The starting design is a 124-residue nanobody against a bacterial HTH hxlR-type domain-containing protein. It lays its CDR3 loop along a target strand, while its framework and CDR2 meet the loop that follows that strand. All structures here are computed, and each outcome comes from scoring a predicted complex, with nothing measured.

Target: MVSCPTKCPCMEYCPLGSALKIIGGKWKLPILCALHQDGTTRYNTLKRKIAGITNTMLVSSLKELEEDGLIVRRQYMEMPVRVEYTLTDVCDDLMPILKQLAQWGVKVHTKES

Starting nanobody: QVQLVESGGGLVQAGDSLRLACAASGIDASNAYFGWFRQAPGKEREYIARINMSGDSTYYADSVKGRYTISRDNAKNTAYLQMNSLKPEDTANYYCAAQYFVERRGGRHSTVYWGQGTQVTVSS

Backbone model:
Amino acid sequence: MVSCPTKCPCMEYCPLGSALKIIGGKWKLPILCALHQDGTTRYNTLKRKIAGITNTMLVSSLKELEEDGLIVRRQYMEMPVRVEYTLTDVCDDLMPILKQLAQWGVKVHTKES
Amino acid sequence: QVQLVESGGGLVQAGDSLRLACAASGIDASNAYFGWFRQAPGKEREYIARINMSGDSTYYADSVKGRYTISRDNAKNTAYLQMNSLKPEDTANYYCAAQYFVERRGGRHSTVYWGQGTQVTVSS
């Protein structure tokens, strides 16, 4: 990994910016957390677990996560057709980082009251 | 572009045999499971047979067990359904499906492709 000499911003590359492109947006983190908690999960179960997500939002978020290598999608020959999602091992190092970020977010939100 | 094209359907008499074929293009069939489904008028689609990649594991629904045989020819990129001792209740639109596996970073993904169907009508 070619690092910035000391600090962001970098002239050529910012690893934090790249990470935020992969995990950013309203829906990707809730999806990753649900899969981390439950393991392999069916599409309709994810839809029910994530309050306020529409089918369009869920489908597009899952497609991006799959393209970025964070989840595996498996479709099975069944009636009705079953689709399942599983975290990849790329997420093993990511999930502890997200836990710390969530803890920081709780601290910031609590101060606003 | 992935396509599954069924052939071999038609009108037959009770007791006759038919052989359906499902020709795949746009995928390597040796990396897919194949399945057959049927849908009779006014009924839900029924899963009737499946064959794994090597052909050494099969599934049949009770309604067709002993009368239907699923097979595959990977060199021709084709799956088959041999239907013997046909009954009027076997009248349905028959659909081929393929569960195609792709290895990607972090695991094996799969997608199901469907054919458009071929009609089988069994008269008494």
């Amino acid at each position: 990994m070619v690092s910035c000499p000391t600090k962001c911003p970098c002239m050529e590359y910012c690893p934090l910016g790249s990470a935020l492109k992969i995990i950013g947006g309203k829906w990707k983190l809730p999806i990753l957390c649900a899969l981390h908690q439950d393991g392999t999960t069916r599409y309709n179960t994810l839809k029910r677990k994530i309050a306020g997500i529409t089918n369009t939002m869920l489908v597009s978020s899952l497609k991006e996560l799959e393209e970025d290598g964070l989840i595996v999608r498996r479709q099975y020959m069944e009636m009705p057709v079953r689709v399942e999602y599983t975290l990849t091992d790329v997420c093993d190092d990511l999930m502890p980082i997200l836990k710390q970020l969530a803890q920081w977010g709780v601290k910031v939100h609590t101060k606003e009251s | 572009q992935v396509q599954l094209v069924e052939s071999g359907g038609g009108l037959v008499q009770a007791g006759d045999s038919l052989r359906l074929a499902c020709a795949a293009s746009g995928i390597d069939a040796s990396n897919a499971y194949f399945g057959w489904f049927r849908q009779a008028p006014g009924k839900e689609r029924e899963y009737i047979a499946r064959i794994n990649m090597s052909g050494d594991s099969t599934y049949y629904a009770d309604s067709v067990k002993g009368r239907y045989t699923i097979s595959r020819d990977n060199a021709k990129n084709t799956a088959y359904l041999q239907m013997n001792s046909l009954k009027p209740e076997d009248t349905a639109n028959y659909y081929c499906a393929a569960q195609y596996f792709v290895e990607r970073r972090g695991g094996r993904h799969s997608t199901v492709y469907w054919g458009q169907g071929t009609q089988v009508t069994v008269s008494s």

Numbering is sequential along each chain. The binder's Arg108, Ser110 and Val112 use their backbones to hydrogen-bond with target Arg73, Arg74 and Gln75. Binder His109 bonds to target Glu66, at the end of a helix. In the target loop, Met77 lies against binder Phe37, Arg50, Ala97, Gln99 and Val112, and Met79 against binder Phe37 and Arg45. Each mutant is made from, and compared with, the best design so far, called the parent sequence.

Changing glycine 106 to serine in CDR3 gives a predicted loss. The glycine only grazes target Val72, Thr88 and Asp89, whereas the serine rests against target Gly69. That contact may not repay the loss of glycine's backbone freedom.

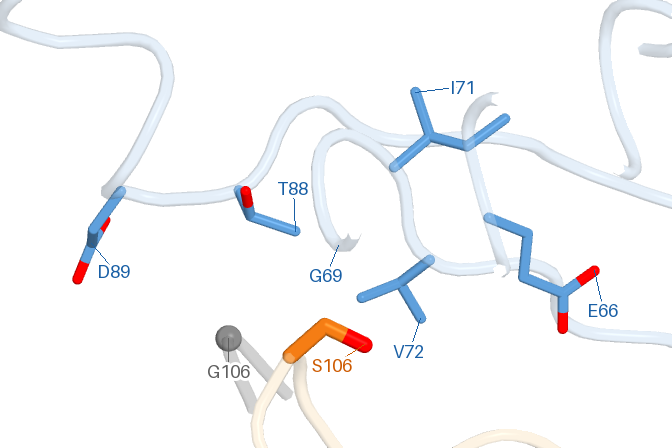
Glycine 106 to serine near target Gly69 and Val72, with the old side chain gray, the new one orange and target residues blue. Here and below, any dashes link polar atoms that lie close in one sampled model; the text counts only contacts that most of the models share.

The glutamine 99 to leucine mutant, also in CDR3, scores far below the parent sequence. Gln99 hydrogen-bonds to the backbone of target Gln75 and lies against Tyr76 and Met77, while the mutant cannot be placed reliably. Leucine is similar in size but has no amide, which suggests that the polar bond matters.

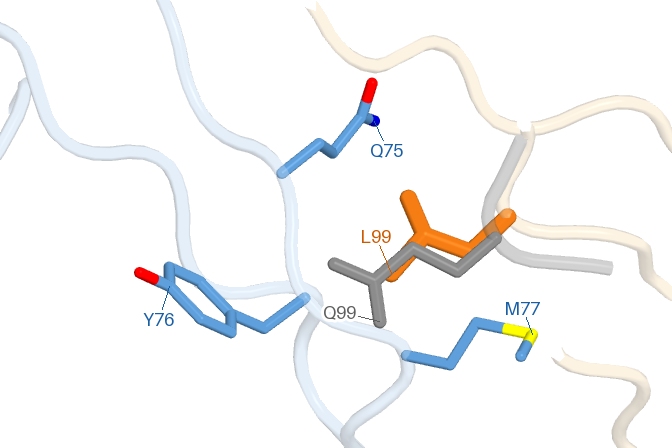
Glutamine 99 to leucine beside target Gln75, Tyr76 and Met77.

In CDR1, phenylalanine 34 to tyrosine leaves the score about level. Either ring only brushes target Met77, and the added hydroxyl finds no partner on the target. Phe34 stays.

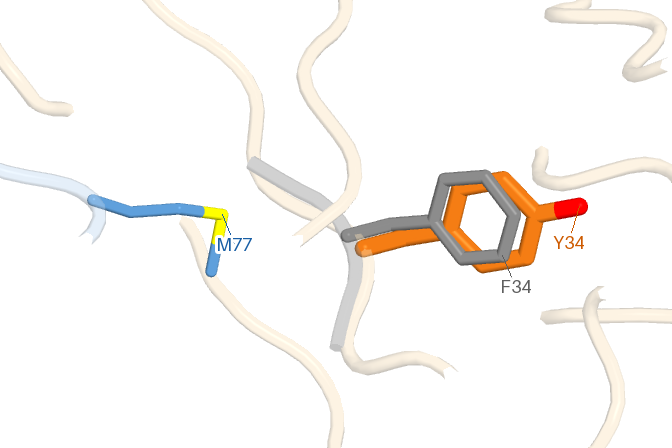
Phenylalanine 34 to tyrosine near target Met77.

Mutating arginine 104 to tyrosine in CDR3 brings a predicted gain. The arginine hardly reaches target Glu66, despite their opposite charges, whereas the tyrosine settles against Glu67. Next door, binder Arg105 gains a hydrogen bond to the Glu67 backbone and a contact with target Gly69. The broad ring probably helps seat this part of CDR3 on the helix end. This mutant becomes the parent sequence.

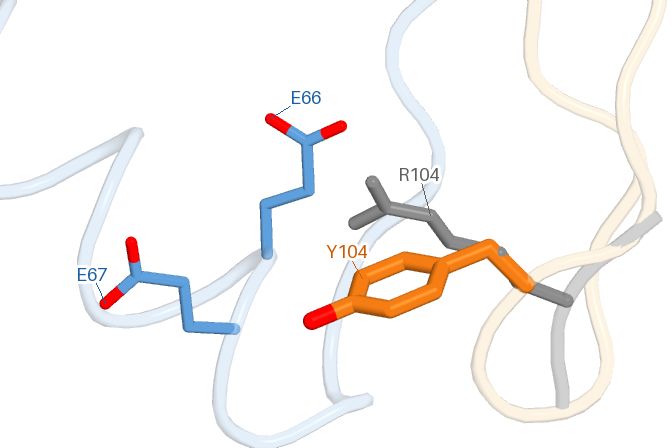
Arginine 104 to tyrosine beside target Glu66 and Glu67.

Alanine 98 to glycine, at the base of CDR3, causes a large predicted loss. The alanine has only a marginal contact with target Met77, yet without it no dependable complex is predicted. The contacts do not explain this, though glycine may loosen the backbone between binder Ala97 and Gln99.

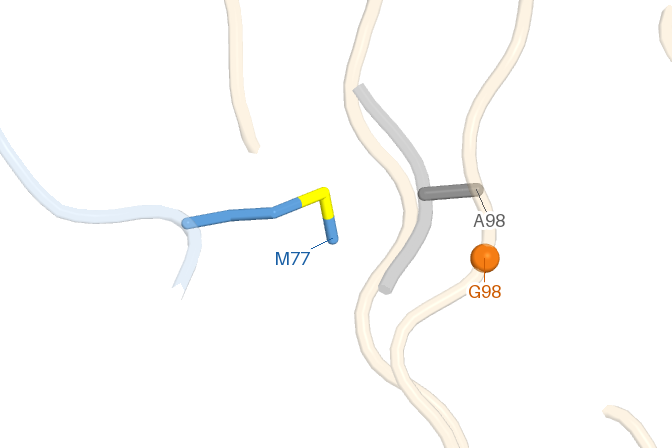
Alanine 98 to glycine near target Met77.

With glycine 107 to proline in CDR3, the score falls far below that of the parent sequence. Gly107 just skims target Val72, and the mutant's placement is uncertain. Proline restricts the backbone and may prevent the shape needed as CDR3 approaches the strand.

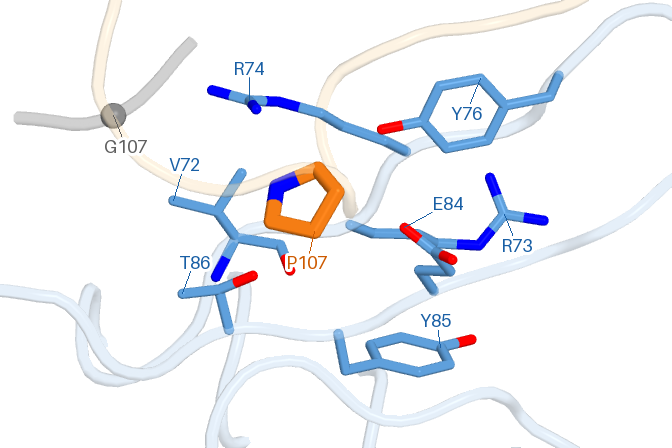
Glycine 107 to proline, laid onto the parent's pose, near target Val72, Arg73 and Arg74.

A large predicted loss follows serine 110 to glutamate, in the stretch of CDR3 that follows the strand. Ser110 pairs backbone to backbone with target Arg73 and Gln75, and its side chain also bonds to the Gln75 backbone. The mutant has no trustworthy binding mode. Despite nearby target arginines, glutamate probably cannot replace a short hydroxyl held so close to the strand.

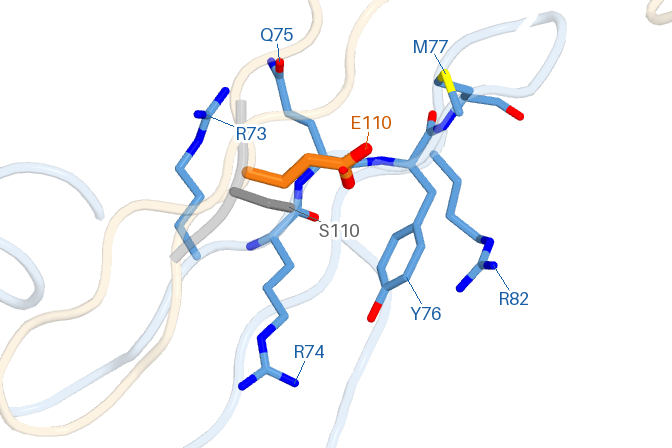
Serine 110 to glutamate, laid onto the parent's pose, beside target Arg73, Arg74 and Gln75.

Further along CDR3, valine 112 to tryptophan scores far lower than the parent sequence. The valine bonds through its backbone to target Gln75 and nestles against Gln75, Tyr76 and Met77. With tryptophan the complex is no longer well defined, perhaps because the indole is too big for that space.

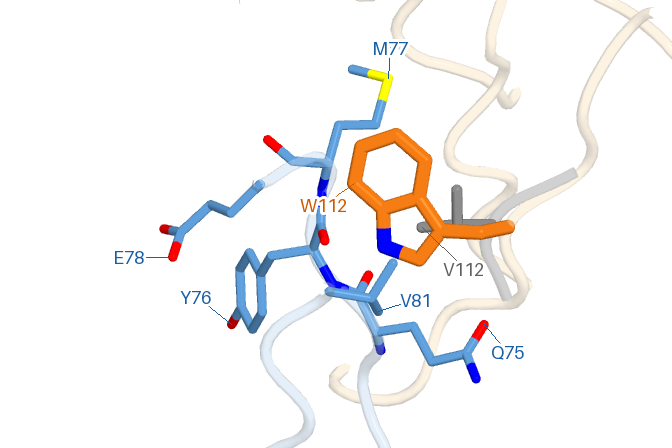
Valine 112 to tryptophan, laid onto the parent's pose, against target Gln75, Tyr76 and Met77.

Valine 112 to histidine is likewise a large predicted loss. The valine's close fit to target Gln75 through Met77 again gives way to an uncertain placement. Since rings of both sizes score poorly, the site seems to prefer a compact aliphatic side chain.

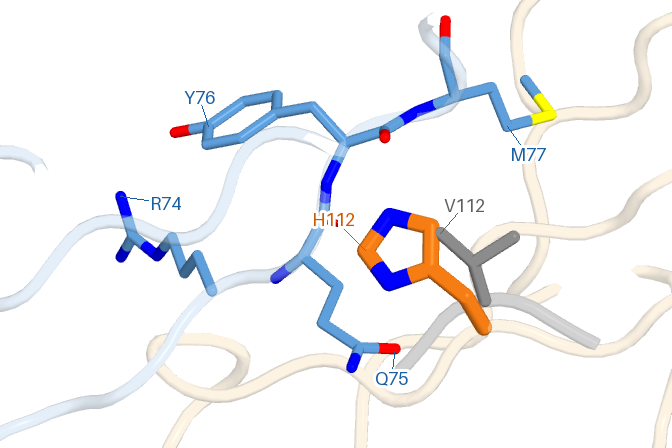
Valine 112 to histidine, laid onto the parent's pose, against target Gln75, Tyr76 and Met77.

The CDR3 mutation arginine 105 to glutamine drops the score sharply. Arg105 bonds to the backbone of target Glu67 and touches Gly69, but the mutant yields no reliable complex. A helix's C-terminal end exposes carbonyl oxygens, and this one is also acidic, so it plausibly favors long, positive arginine over shorter, neutral glutamine.

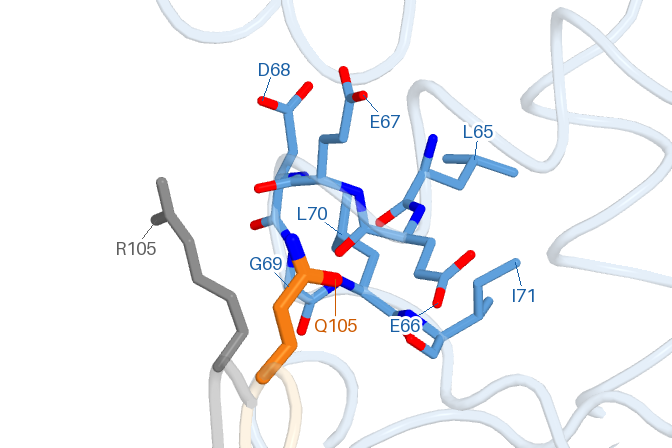
Arginine 105 to glutamine, laid onto the parent's pose, near target Glu67, Asp68 and Gly69.

Serine 110 to alanine scores far below the parent sequence. Alanine could in principle keep the backbone pairing with target Arg73 and Gln75, yet the mutant is not placed with confidence. Only the hydroxyl is removed, which points to its bond with the Gln75 backbone as important.

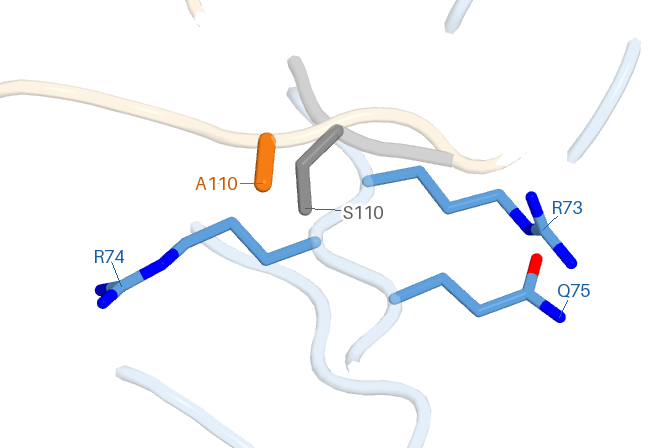
Serine 110 to alanine beside target Arg73, Arg74 and Gln75.

For histidine 109 to serine in CDR3, the predicted loss is large. The histidine bonds to target Glu66 and the Arg73 backbone, and its ring lies against Glu66 and Val72. Serine makes only faint contact with Val72, Arg73 and Arg74. Binder Tyr104 picks up target Val72, but binder Arg105 loses its hold on Glu67 and Gly69. Serine appears too short to bridge helix and strand.

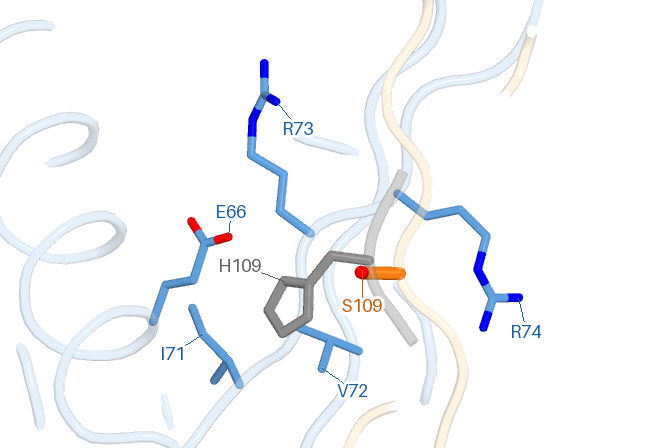
Histidine 109 to serine near target Glu66, Val72 and Arg73.

Back in CDR1, tyrosine 33 to aspartate scores above the parent sequence. Both residues are only on the fringe of target Met77, so their contacts do not account for the gain, and the effect may be indirect. Asp33 joins Tyr104 in the new parent sequence.

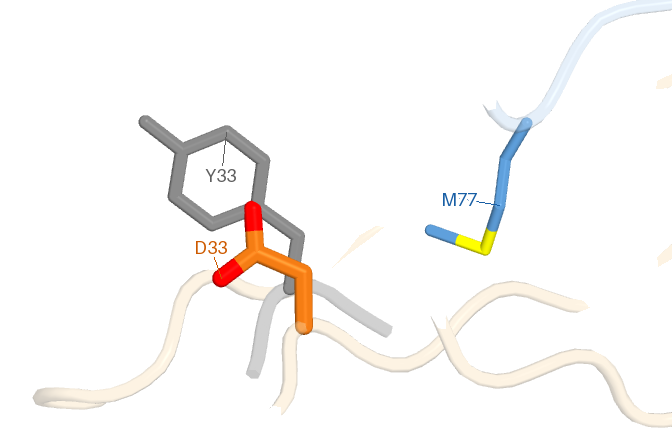
Tyrosine 33 to aspartate near target Met77.

Tyrosine 104 to threonine produces a large predicted loss. In the current parent sequence, Tyr104 both leans on target Glu67 and bonds to its backbone, while threonine keeps no consistent contact. Binder Arg105 also loses its bond to Glu67 and its contacts with Asp68 and Gly69. As with arginine at 104, the neighbor seems to lack the support that the ring gives it.

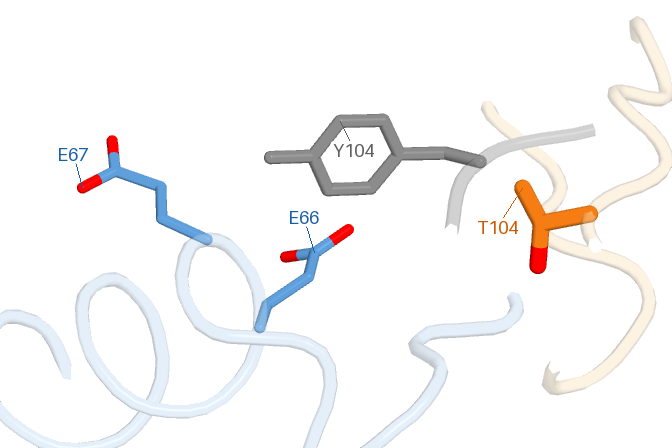
Tyrosine 104 to threonine near target Glu66 and Glu67.

The serine 110 to lysine mutant lands far below the parent sequence. The serine's bonds to target Arg73 and Gln75 give way to a complex too uncertain to interpret. Acidic, basic and small nonpolar replacements all score poorly, so the short hydroxyl is probably what counts.

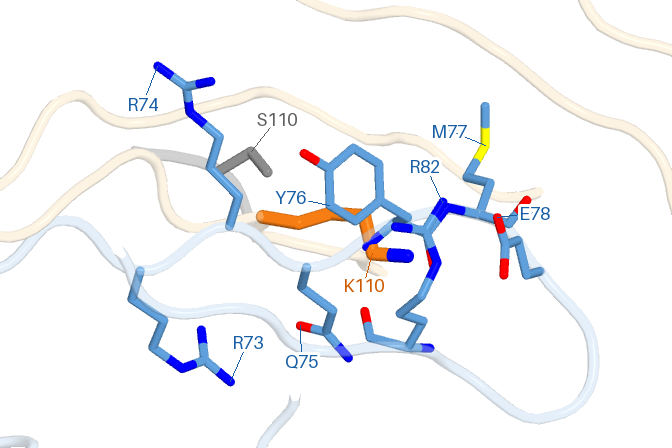
Serine 110 to lysine, laid onto the parent's pose, beside target Arg73, Gln75 and Arg82.

Changing glycine 107 to leucine is a large predicted loss. Where glycine scarcely meets target Val72, leucine presses against Val72, Thr86 and Thr88. Binder Tyr104 leaves target Glu67 for Gly69, Val72 and Thr88, and binder Arg105 loses its bond to the Glu67 backbone. The new contacts apparently cost the loop its seat on the helix end.

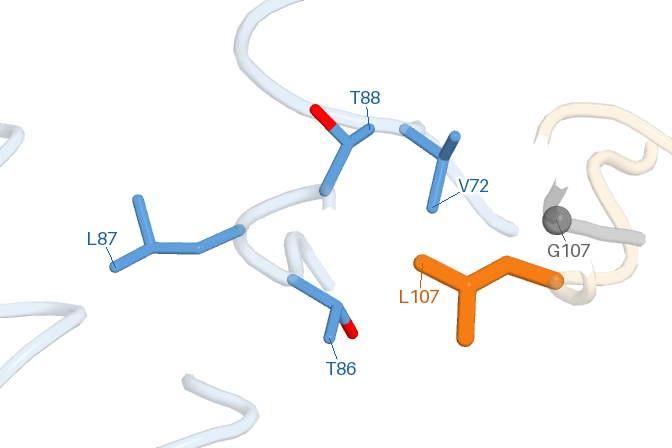
Glycine 107 to leucine, with the parent laid onto the mutant's pose, near target Val72, Thr86 and Thr88.

Threonine 111 to serine in CDR3 makes no real difference to the score. Both residues sit at the edge of target Arg73 and Gln75, so the methyl group seems to add little. Thr111 is kept.

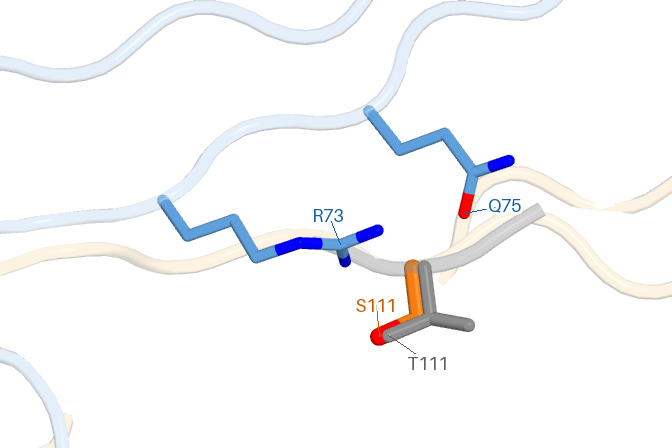
Threonine 111 to serine near target Arg73 and Gln75.

Glycine 107 to threonine scores far below the parent sequence. Threonine turns the faint contact with target Val72 into a firm one and adds Thr88. Binder Thr111 also gains a bond to target Arg73, and binder Trp114 a contact with Val81. These gains do not explain the loss, but together with proline and leucine, the result suggests that this position needs a backbone shape that glycine adopts most easily.

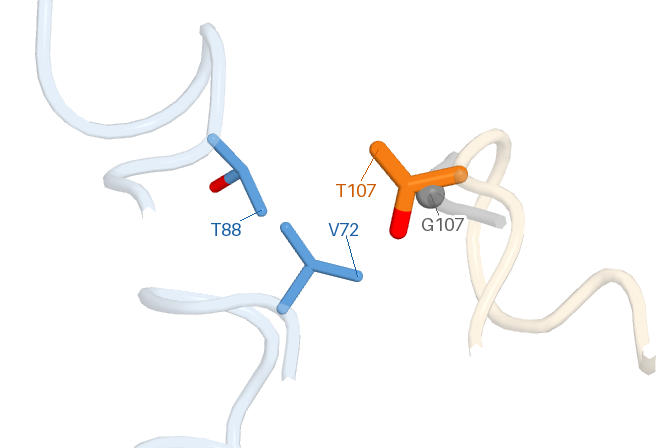
Glycine 107 to threonine beside target Val72 and Thr88.

The best design carries arginine 104 to tyrosine and tyrosine 33 to aspartate. It scores far above the starting design, and its interface is predicted with confidence.

Final nanobody: QVQLVESGGGLVQAGDSLRLACAASGIDASNADFGWFRQAPGKEREYIARINMSGDSTYYADSVKGRYTISRDNAKNTAYLQMNSLKPEDTANYYCAAQYFVEYRGGRHSTVYWGQGTQVTVSS

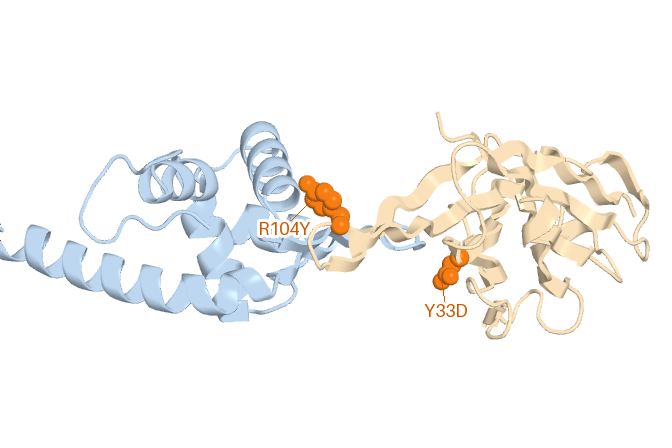
The whole final complex, with the target pale blue, the binder pale orange and the mutated side chains as orange spheres.

The predictions favor a binder that holds the target's helix end, strand and methionine loop together. At target Glu66 through Gly69, they favor a tyrosine ring at binder position 104, a long, positive arginine at 105 to reach the backbone of Glu67 and Asp68, and a histidine at 109 to link Glu66 with the strand. Along target Arg73 through Gln75, they favor backbone hydrogen bonds supported by the hydroxyl of binder Ser110, the amide of Gln99 and a compact Val112. Target Met77 and Met79 are covered by largely nonpolar contacts, including binder Phe37, Ala97 and Trp114, although those three were not varied.

Aspartate is favored over tyrosine at binder position 33 for unclear reasons, and conservative changes at 34 and 111 are tolerated. The predictions disfavor rings at 112, glycine at 98, removing the polar groups at 99 and 110, and shortening 104, 105 or 109. They also favor keeping Gly106 and Gly107, where added side chains score lower even when they make new contacts.